# Shaping a minibinder against a hydrolase

Our target is a hydrolase, with this sequence: MQADDAERRKQYAQTLPKAIAIDFDGCLCANAYPDIGAPNWEIIVAAAAEQIAGAGLILWTCREGELLENALEACARWGLHFDAVNDSLPSWKKFYGNETRKVGATEYWDDKAYRVQNGKLMKEAAHEMA

We start from this minibinder: MPQYLRNELIEFFQQQPARLPTDQMKGDFLIAWFQRLRESGLPEGMPDAERLRRLKASAKRVVDEALAQ

Backbone model:
Amino acid sequence: MQADDAERRKQYAQTLPKAIAIDFDGCLCANAYPDIGAPNWEIIVAAAAEQIAGAGLILWTCREGELLENALEACARWGLHFDAVNDSLPSWKKFYGNETRKVGATEYWDDKAYRVQNGKLMKEAAHEMA
Amino acid sequence: MPQYLRNELIEFFQQQPARLPTDQMKGDFLIAWFQRLRESGLPEGMPDAERLRRLKASAKRVVDEALAQ
Repeated sequence: MQADDAERRKQYAQTLPKAIAIDFDGCLCANAYPDIGAPNWEIIVAAAAEQIAGAGLILWTCREGELLENALEACARWGLHFDAVNDSLPSWKKFYGNETRKVGATEYWDDKAYRVQNGKLMKEAAHEMA
Repeated sequence: MPQYLRNELIEFFQQQPARLPTDQMKGDFLIAWFQRLRESGLPEGMPDAERLRRLKASAKRVVDEALAQ
């Protein structure tokens, strides 16, 4: 009976499309807020490749209004388009049956984030900056 | 598409725009590549390895054409 719960959860994970929530300033480009910084092509191209491979892309940014429109225009000049902006993908809303203020995603790409793994906060060692 | 093929696509795709010298050319590459994919249409049911081969060839062609100009 216990194995049935694990199998059910595995089936749920397999049917939920991959979603990537990506920050703009300091992630898709150098942080020059409110201006547009130099594009970070490693991140932009990785995002585009993930989208081609089937992931949904979410722009998840603190920009709003005209500053948000400027960011979207920059992404378009770089060839990158999003499936949602500051919002969960429609497929994810349908799967969970709710709309929360936290944007749900499989991965979060953000320069101001640390991974939590095995109960520990993972940070890079300072000397690796060289 | 299995993860190991997705990873191969990502790695190859990241190498293509590195060959282009300007931000303008890199952006033009992504725009042109997506346009070619929409126009060509990849058939449903195509084996994942063949899809990968075609995606890589398409990206290389777009970069090669941009460099030839």

Every structure and every change in binding here is a computational prediction, and none has been measured.

## The second and third helices, facing target W41 and I52

Round 1 is D23->Y, and against the starting design its predicted binding is far weaker. D23 sits in the binder's second helix, where it rests against target P39 and W41 and forms a hydrogen bond with that tryptophan. With tyrosine there, the binder cannot be placed on the target with any confidence. We can infer that a bulky ring is a poor substitute for a short, hydrogen-bonding carboxylate. The starting sequence remains our working design, the one each new mutation is made on.

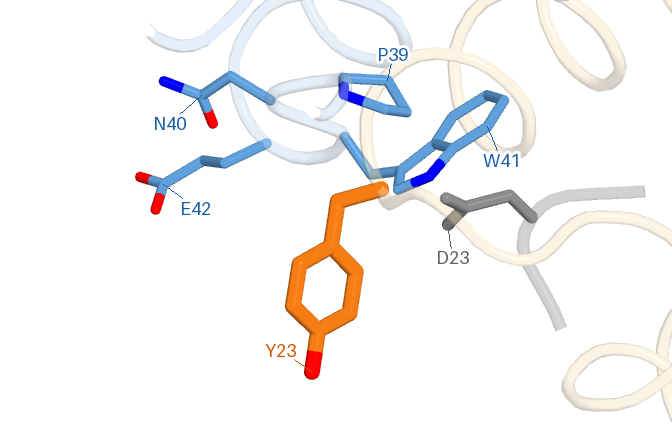
D23->Y, laid onto the earlier design's pose, with the old side chain in gray, the new one in orange, and target P39, N40, W41 and E42 in blue. Each close-up shows one of several predicted models, with close polar atoms joined by dashes; the text goes by what most predictions agree on, which may be fewer bonds.

The thing to know about round 2, L55->R, is that it is predicted to weaken the interaction with the target. L55, in the binder's third helix, lies against target I52, one hydrocarbon side chain on another. The arginine variant has no reliable bound arrangement to inspect, but a charged group would plausibly be unwelcome beside that isoleucine. We keep the leucine.

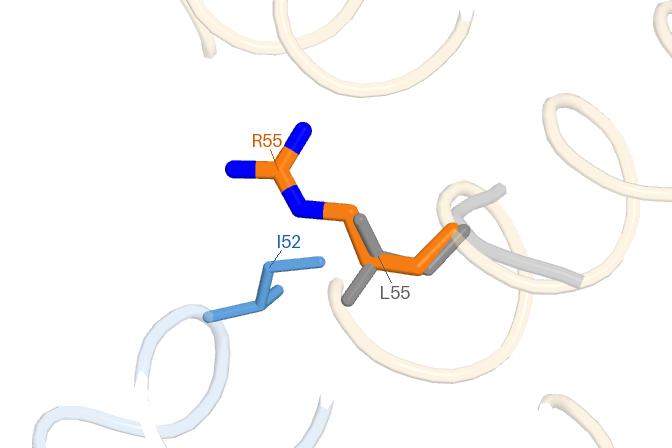
The binder mutation L55->R beside target I52.

Round 3 is D23->E: modelled binding deteriorates versus the working design. Glutamate keeps the negative charge and adds just one methylene, yet the binder's placement becomes uncertain. So charge alone seems insufficient. Taken with the tyrosine result, this suggests that aspartate's short reach is what suits the spot next to target P39 and W41. D23 stays.

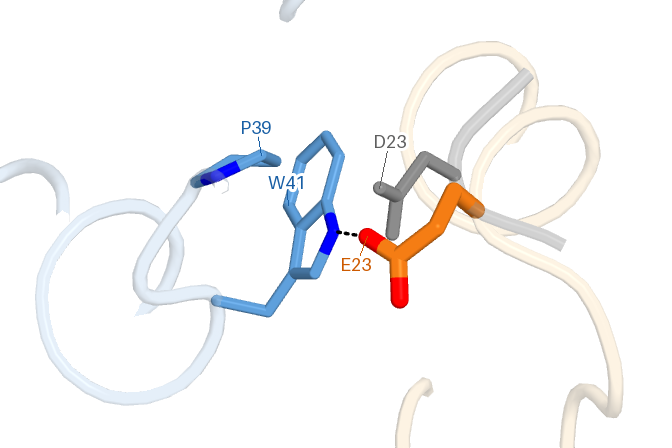
D23->E, shown with target P39 and W41.

Round 4, K26->E, versus the working design: far weaker, by prediction. K26 lies about a turn further along the binder's second helix and leans on target W41. Lysine can lay its long carbon chain across an aromatic ring, and its positive charge can be attracted to the ring's face. Glutamate is shorter and oppositely charged, which may be why no dependable complex emerges. We leave it behind.

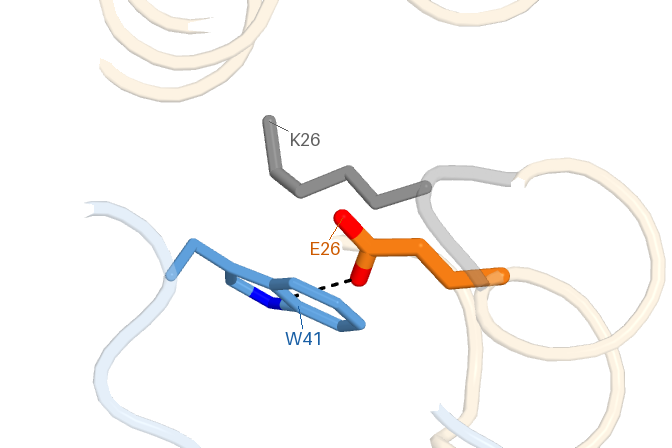
K26->E next to target W41.

What you should know about round 5, K26->S, is that it greatly weakens the predicted interaction. Again the binder finds no convincing position. Serine is small and neutral, so the trouble in the previous round probably goes beyond the negative charge. Both replacements remove the long, positive side chain that covers target W41, and we hold on to K26.

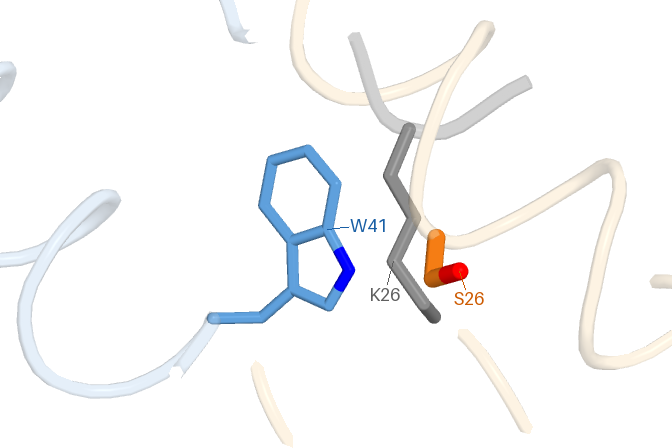
K26->S, with target W41 alongside.

## Along the target helix and the loop at G79

Round 6 brings F34->R: predicted binding improves over the working design. The phenylalanine, in the binder's second helix, makes nonpolar contact with target A48 and I52. Arginine still touches A48, and it also lies against target H81 and hydrogen-bonds to target Q51 and the backbone of G79. Over on the first helix, binder Q3 gains a hydrogen bond to target E50, while binder I10 loses touch with target A49.

Why might arginine suit this position? Here a hydrophobic patch meets polar groups, and a carbon stalk ending in hydrogen-bond donors can presumably serve both. R34 goes into the working design.

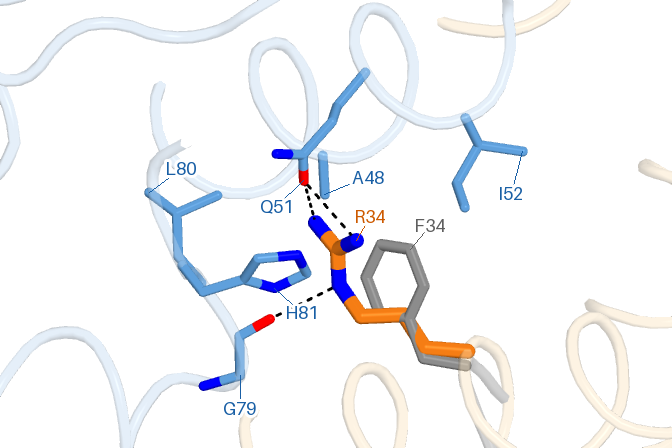
F34->R among target A48, Q51, I52, G79, L80 and H81.

Round 7, Q14->M, against this updated design: weaker in the model. Q14, in the binder's first helix, hydrogen-bonds to the backbone of target E42 and touches V45. Methionine spreads over target E42, V45 and A46 but cannot make that bond, and the link from binder Q3 to target E50 disappears too. The broader contact brings no net benefit, though we cannot tell which change is responsible. We keep Q14.

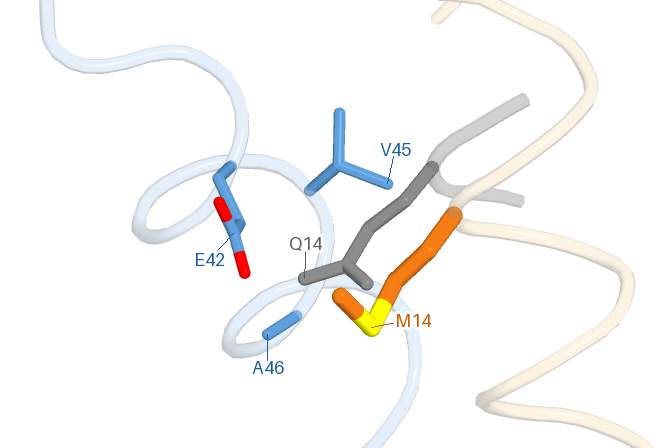
Q14->M facing target E42, V45 and A46.

Round 8 pairs two mutations, R6->Y/G27->I, and the thing to know is that together they sharply weaken the computed interaction. R6, in the binder's first helix, forms a salt bridge with target E50, and both touches target A53 and bonds to its backbone, although it sits near the positive charge of target K18. G27, in the second helix, only grazes target W41, R77, W78 and G79.

The double mutant gives no trustworthy picture of a complex. Tyrosine may fit badly, or isoleucine may crowd a place where glycine lets the two proteins approach. This round cannot separate those possibilities, and neither mutation is kept.

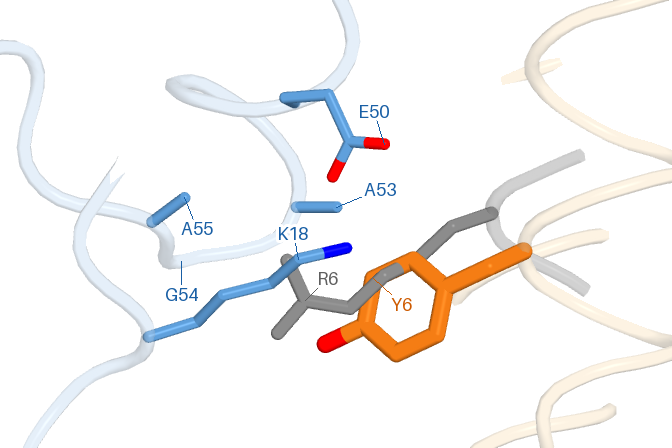
The R6->Y mutation of the pair, with target K18, E50, A53, G54 and A55.

Round 9 is L30->Y: expected binding deteriorates steeply versus the working design. L30, in the binder's second helix, nestles against target A48 on the helix and G79 on the loop. Those residues are tiny, so the leucine comes close to the target's main chain. With tyrosine, the bound position is unresolved, and a reasonable guess is that the longer, rigid ring and its hydroxyl do not fit. Leucine stays.

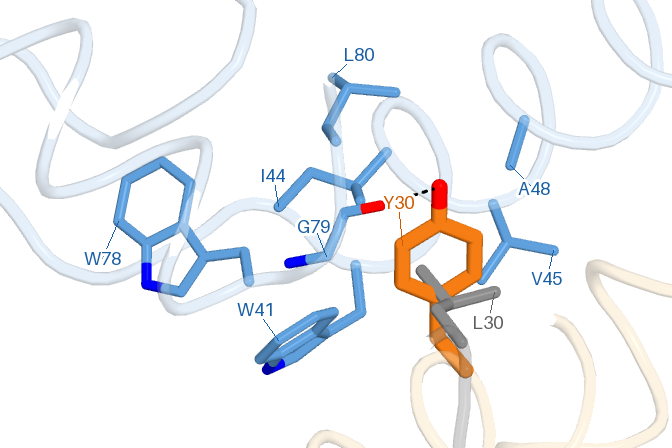
L30->Y amid target W41, I44, V45, A48, W78, G79 and L80.

Round 10, G27->L/L55->W, versus the working design: predicted to be weaker. Where glycine only skims the target, L27 now presses on target W78. In the third helix, W55 keeps leucine's contact with target I52 and extends to A53. The first helix changes its grip as well: binder I10 picks up target A49 and binder Q14 picks up target A46, but Q14 loses its bond to the backbone of target E42, and binder Q3 loses its bonds to target K18 and E50.

Perhaps the extra bulk nudges the binder out of its polar contacts, though we cannot blame either mutation alone. We drop both.

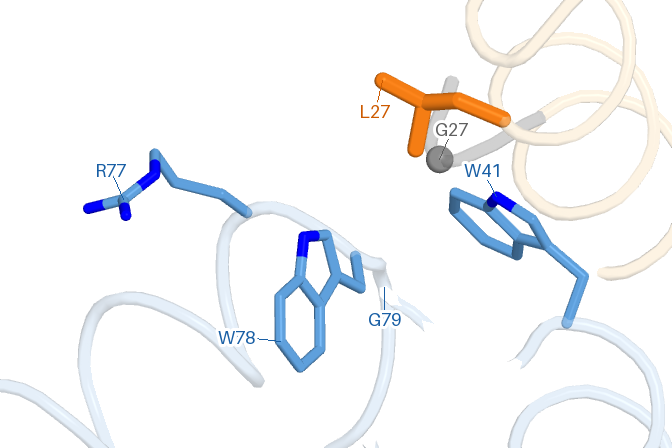
The G27->L mutation of the pair, near target W41, R77, W78 and G79.

## The hydrophobic face at target V45, A49 and I52

The point about round 11, L37->V/S58->I, is that it strengthens the predicted interaction. L37, in the binder's second helix, sits against target I52, and the shorter valine only brushes it. Position 58, in the third helix, has no lasting contact with the target as either serine or isoleucine. The contacts do not explain this gain. Packing within the binder might improve, but that is conjecture, and neither mutation is tested alone. Both are carried forward.

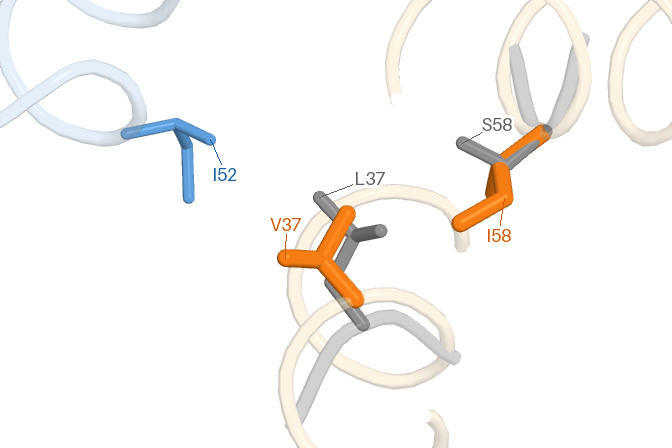
L37->V/S58->I, shown with target I52.

Round 12 is F13->A: computed binding improves greatly over the working design. F13, in the binder's first helix, lies on target V45 and A49, while alanine scarcely reaches them. Binder D23 also loses contact with target P39, and binder R51 loses a hydrogen bond to the backbone of target I52.

So we see only losses, and they cannot account for the result. One interpretation is that the large ring acts as a wedge, and that alanine, which is small and comfortable in a helix, lets the surfaces settle together. A13 joins the working design.

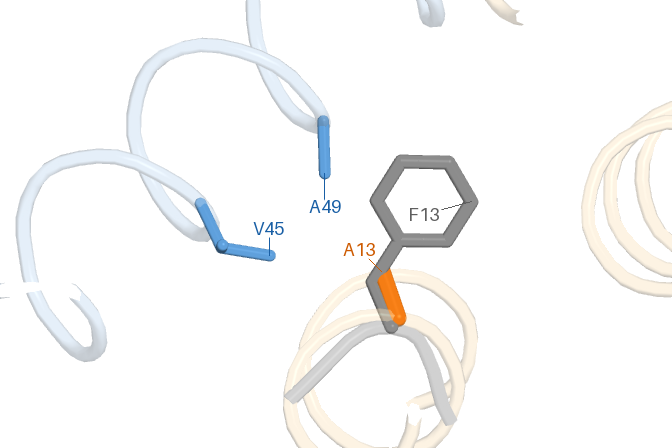
F13->A opposite target V45 and A49.

Round 13, Q14->Y, against the design that now carries A13: weaker, the model says. Glutamine bonds to the backbone of target E42 and touches V45. Tyrosine gives up both interactions and simply rests against E42. Its ring seems poorly shaped for this stretch of the target helix, so Q14 remains.

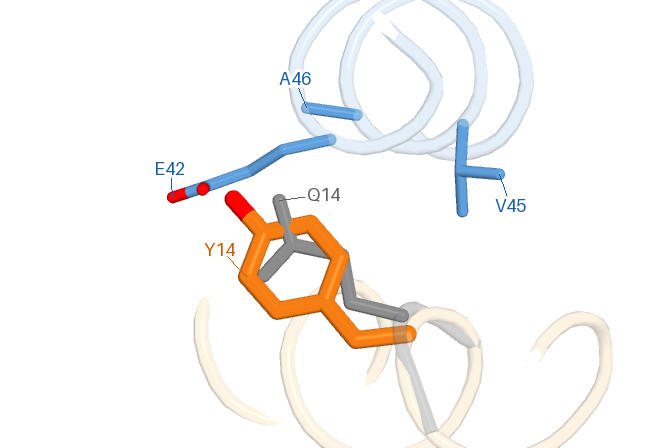
Q14->Y beside target E42, V45 and A46.

The thing to know about round 14, Q14->L, is that it leaves the predicted interaction about where it is. Leucine contacts target E42 and V45 without glutamine's backbone bond, and a hydrogen bond that binder R34 by now makes to target H81 is lost as well.

Notice what this does to our reading of position 14. Methionine, tyrosine and leucine all lack glutamine's bond, yet leucine gets by, so that bond cannot be the whole story. Shape may matter, and so may the surroundings, since methionine is tried with F13 still present. With no gain on offer, we keep Q14.

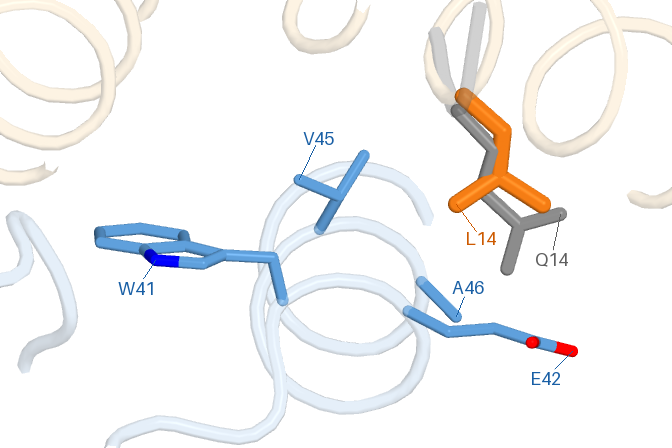
Q14->L with target W41, E42, V45 and A46.

## Around target E50 and its neighbors

Round 15 is R6->L: modelled binding holds about steady versus the working design. At this stage, binder R6 lies against target E50 and A53, bonds to the backbone of each, and forms a salt bridge with E50. Leucine retains only the nonpolar contact with E50. Binder Q3 also loses its bonds to target K18 and E50, and binder R34 its bond to target H81.

That is a lot of polar chemistry to give up for so little effect. Possibly these bonds are worth little more than the bonds to water they replace. The working design keeps R6.

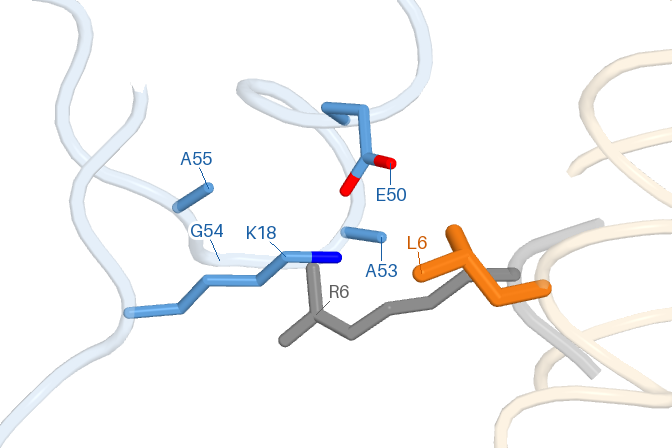
R6->L near target K18, E50, A53, G54 and A55.

Round 16, W33->L, versus the working design: weaker predicted binding. W33, in the binder's second helix, spans target A49 and I52. Leucine reaches only I52, and although binder D23 regains contact with target P39, that does not make up the difference. The broad indole ring probably covers this hydrophobic surface in a way the smaller side chain cannot. W33 stays.

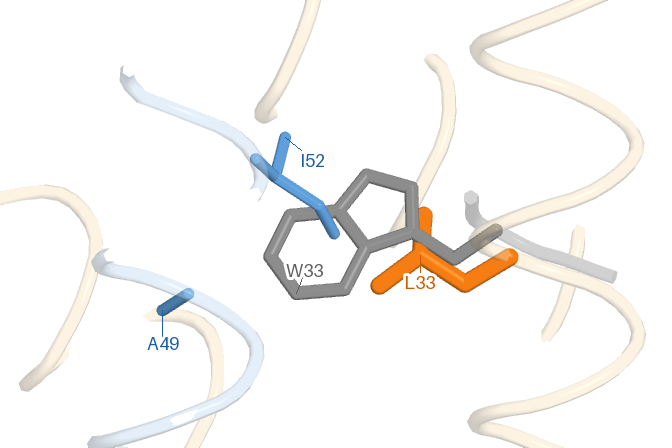
W33->L across from target A49 and I52.

What to know about round 17, Q3->Y/I10->D, is that it is expected to weaken the interaction. Both positions are in the binder's first helix. Q3 hydrogen-bonds to target K18 and E50, whereas tyrosine finds no stable partner. I10 lies against target A46 and E50, and aspartate replaces that contact with a negative charge close to E50's own. Binder R6 also stops resting on E50, and binder R34 loses its bond to target H81.

Repulsion between the carboxylates is a natural suspect, but the mutations arrive together, so it remains a suspicion. We take neither.

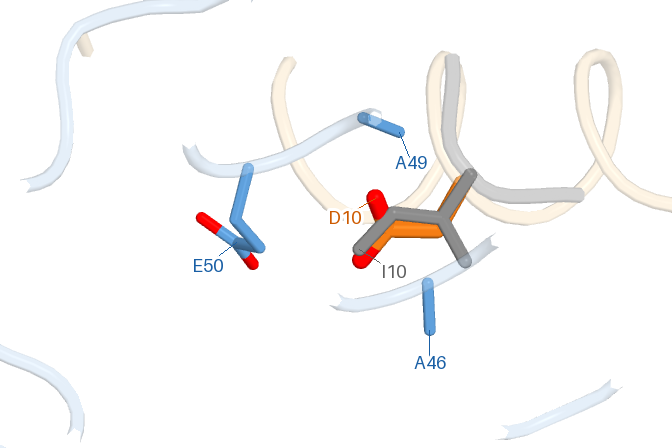
The I10->D mutation of the pair, with target A46, A49 and E50.

Round 18 is Q3->R/R6->I: predicted binding stays roughly level with the working design. R3 trades glutamine's bonds to target K18 and E50 for a salt bridge with target E107, while bringing its positive charge near K18. I6 keeps contact with target A53 but none of arginine's polar interactions, and binder R34 again loses its bond to target H81. Gains and losses may cancel, or each may be small. The working design is unchanged.

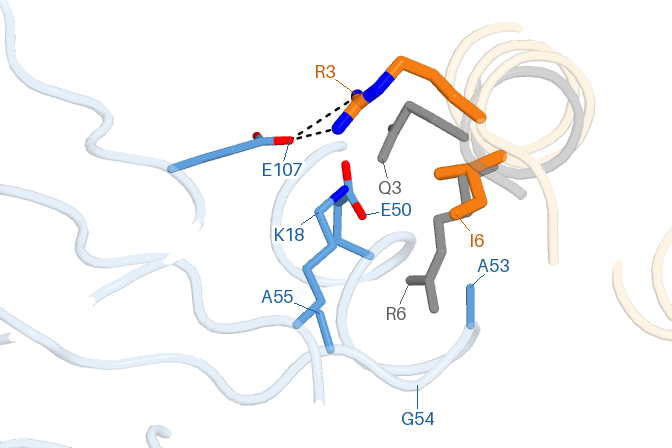
Q3->R/R6->I among target K18, E50, A53, G54, A55 and E107.

## The interface as a whole

The best design overall is the one from round 12. It carries F13->A/F34->R/L37->V/S58->I, its modelled interface is confident, and it is predicted to bind far better than the start.

Here is its sequence: MPQYLRNELIEFAQQQPARLPTDQMKGDFLIAWRQRVRESGLPEGMPDAERLRRLKAIAKRVVDEALAQ

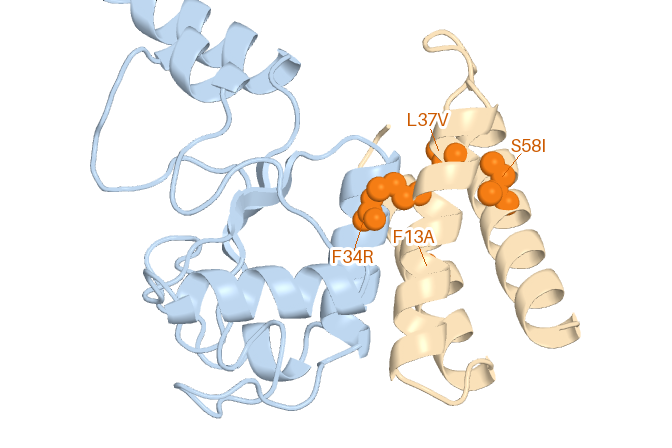
The whole final complex, with the target in pale blue, the binder in pale orange, and the side chains that differ from the start as orange spheres.

So what does this target want from a binder? At target W41, the predictions favor a short hydrogen-bonding side chain, binder D23, together with a long positive one, K26. Along the target's hydrophobic face they favor well-sized nonpolar residues: binder L30 between target V45, A48 and G79, a broad W33 over target A49 and I52, and L55 on I52. Binder L9, I10 and I31 add further nonpolar contact, and V37 and I58 are supported only as a pair.

They also favor a small side chain at binder position 13, and an arginine at 34 that can reach target Q51, H81 and the backbone of G79. Binder positions 3, 6 and 14 offer some freedom: leucine is tolerated at 6 or 14, as is R3 together with I6, although methionine and tyrosine at 14 fare worse.

Finally, the predictions argue against lengthening binder D23, shortening K26, putting tyrosine at 30 or placing arginine at 55. More tentatively, because the evidence comes from paired mutations, they discourage bulk at binder position 27 and a negative charge at position 10, next to target E50.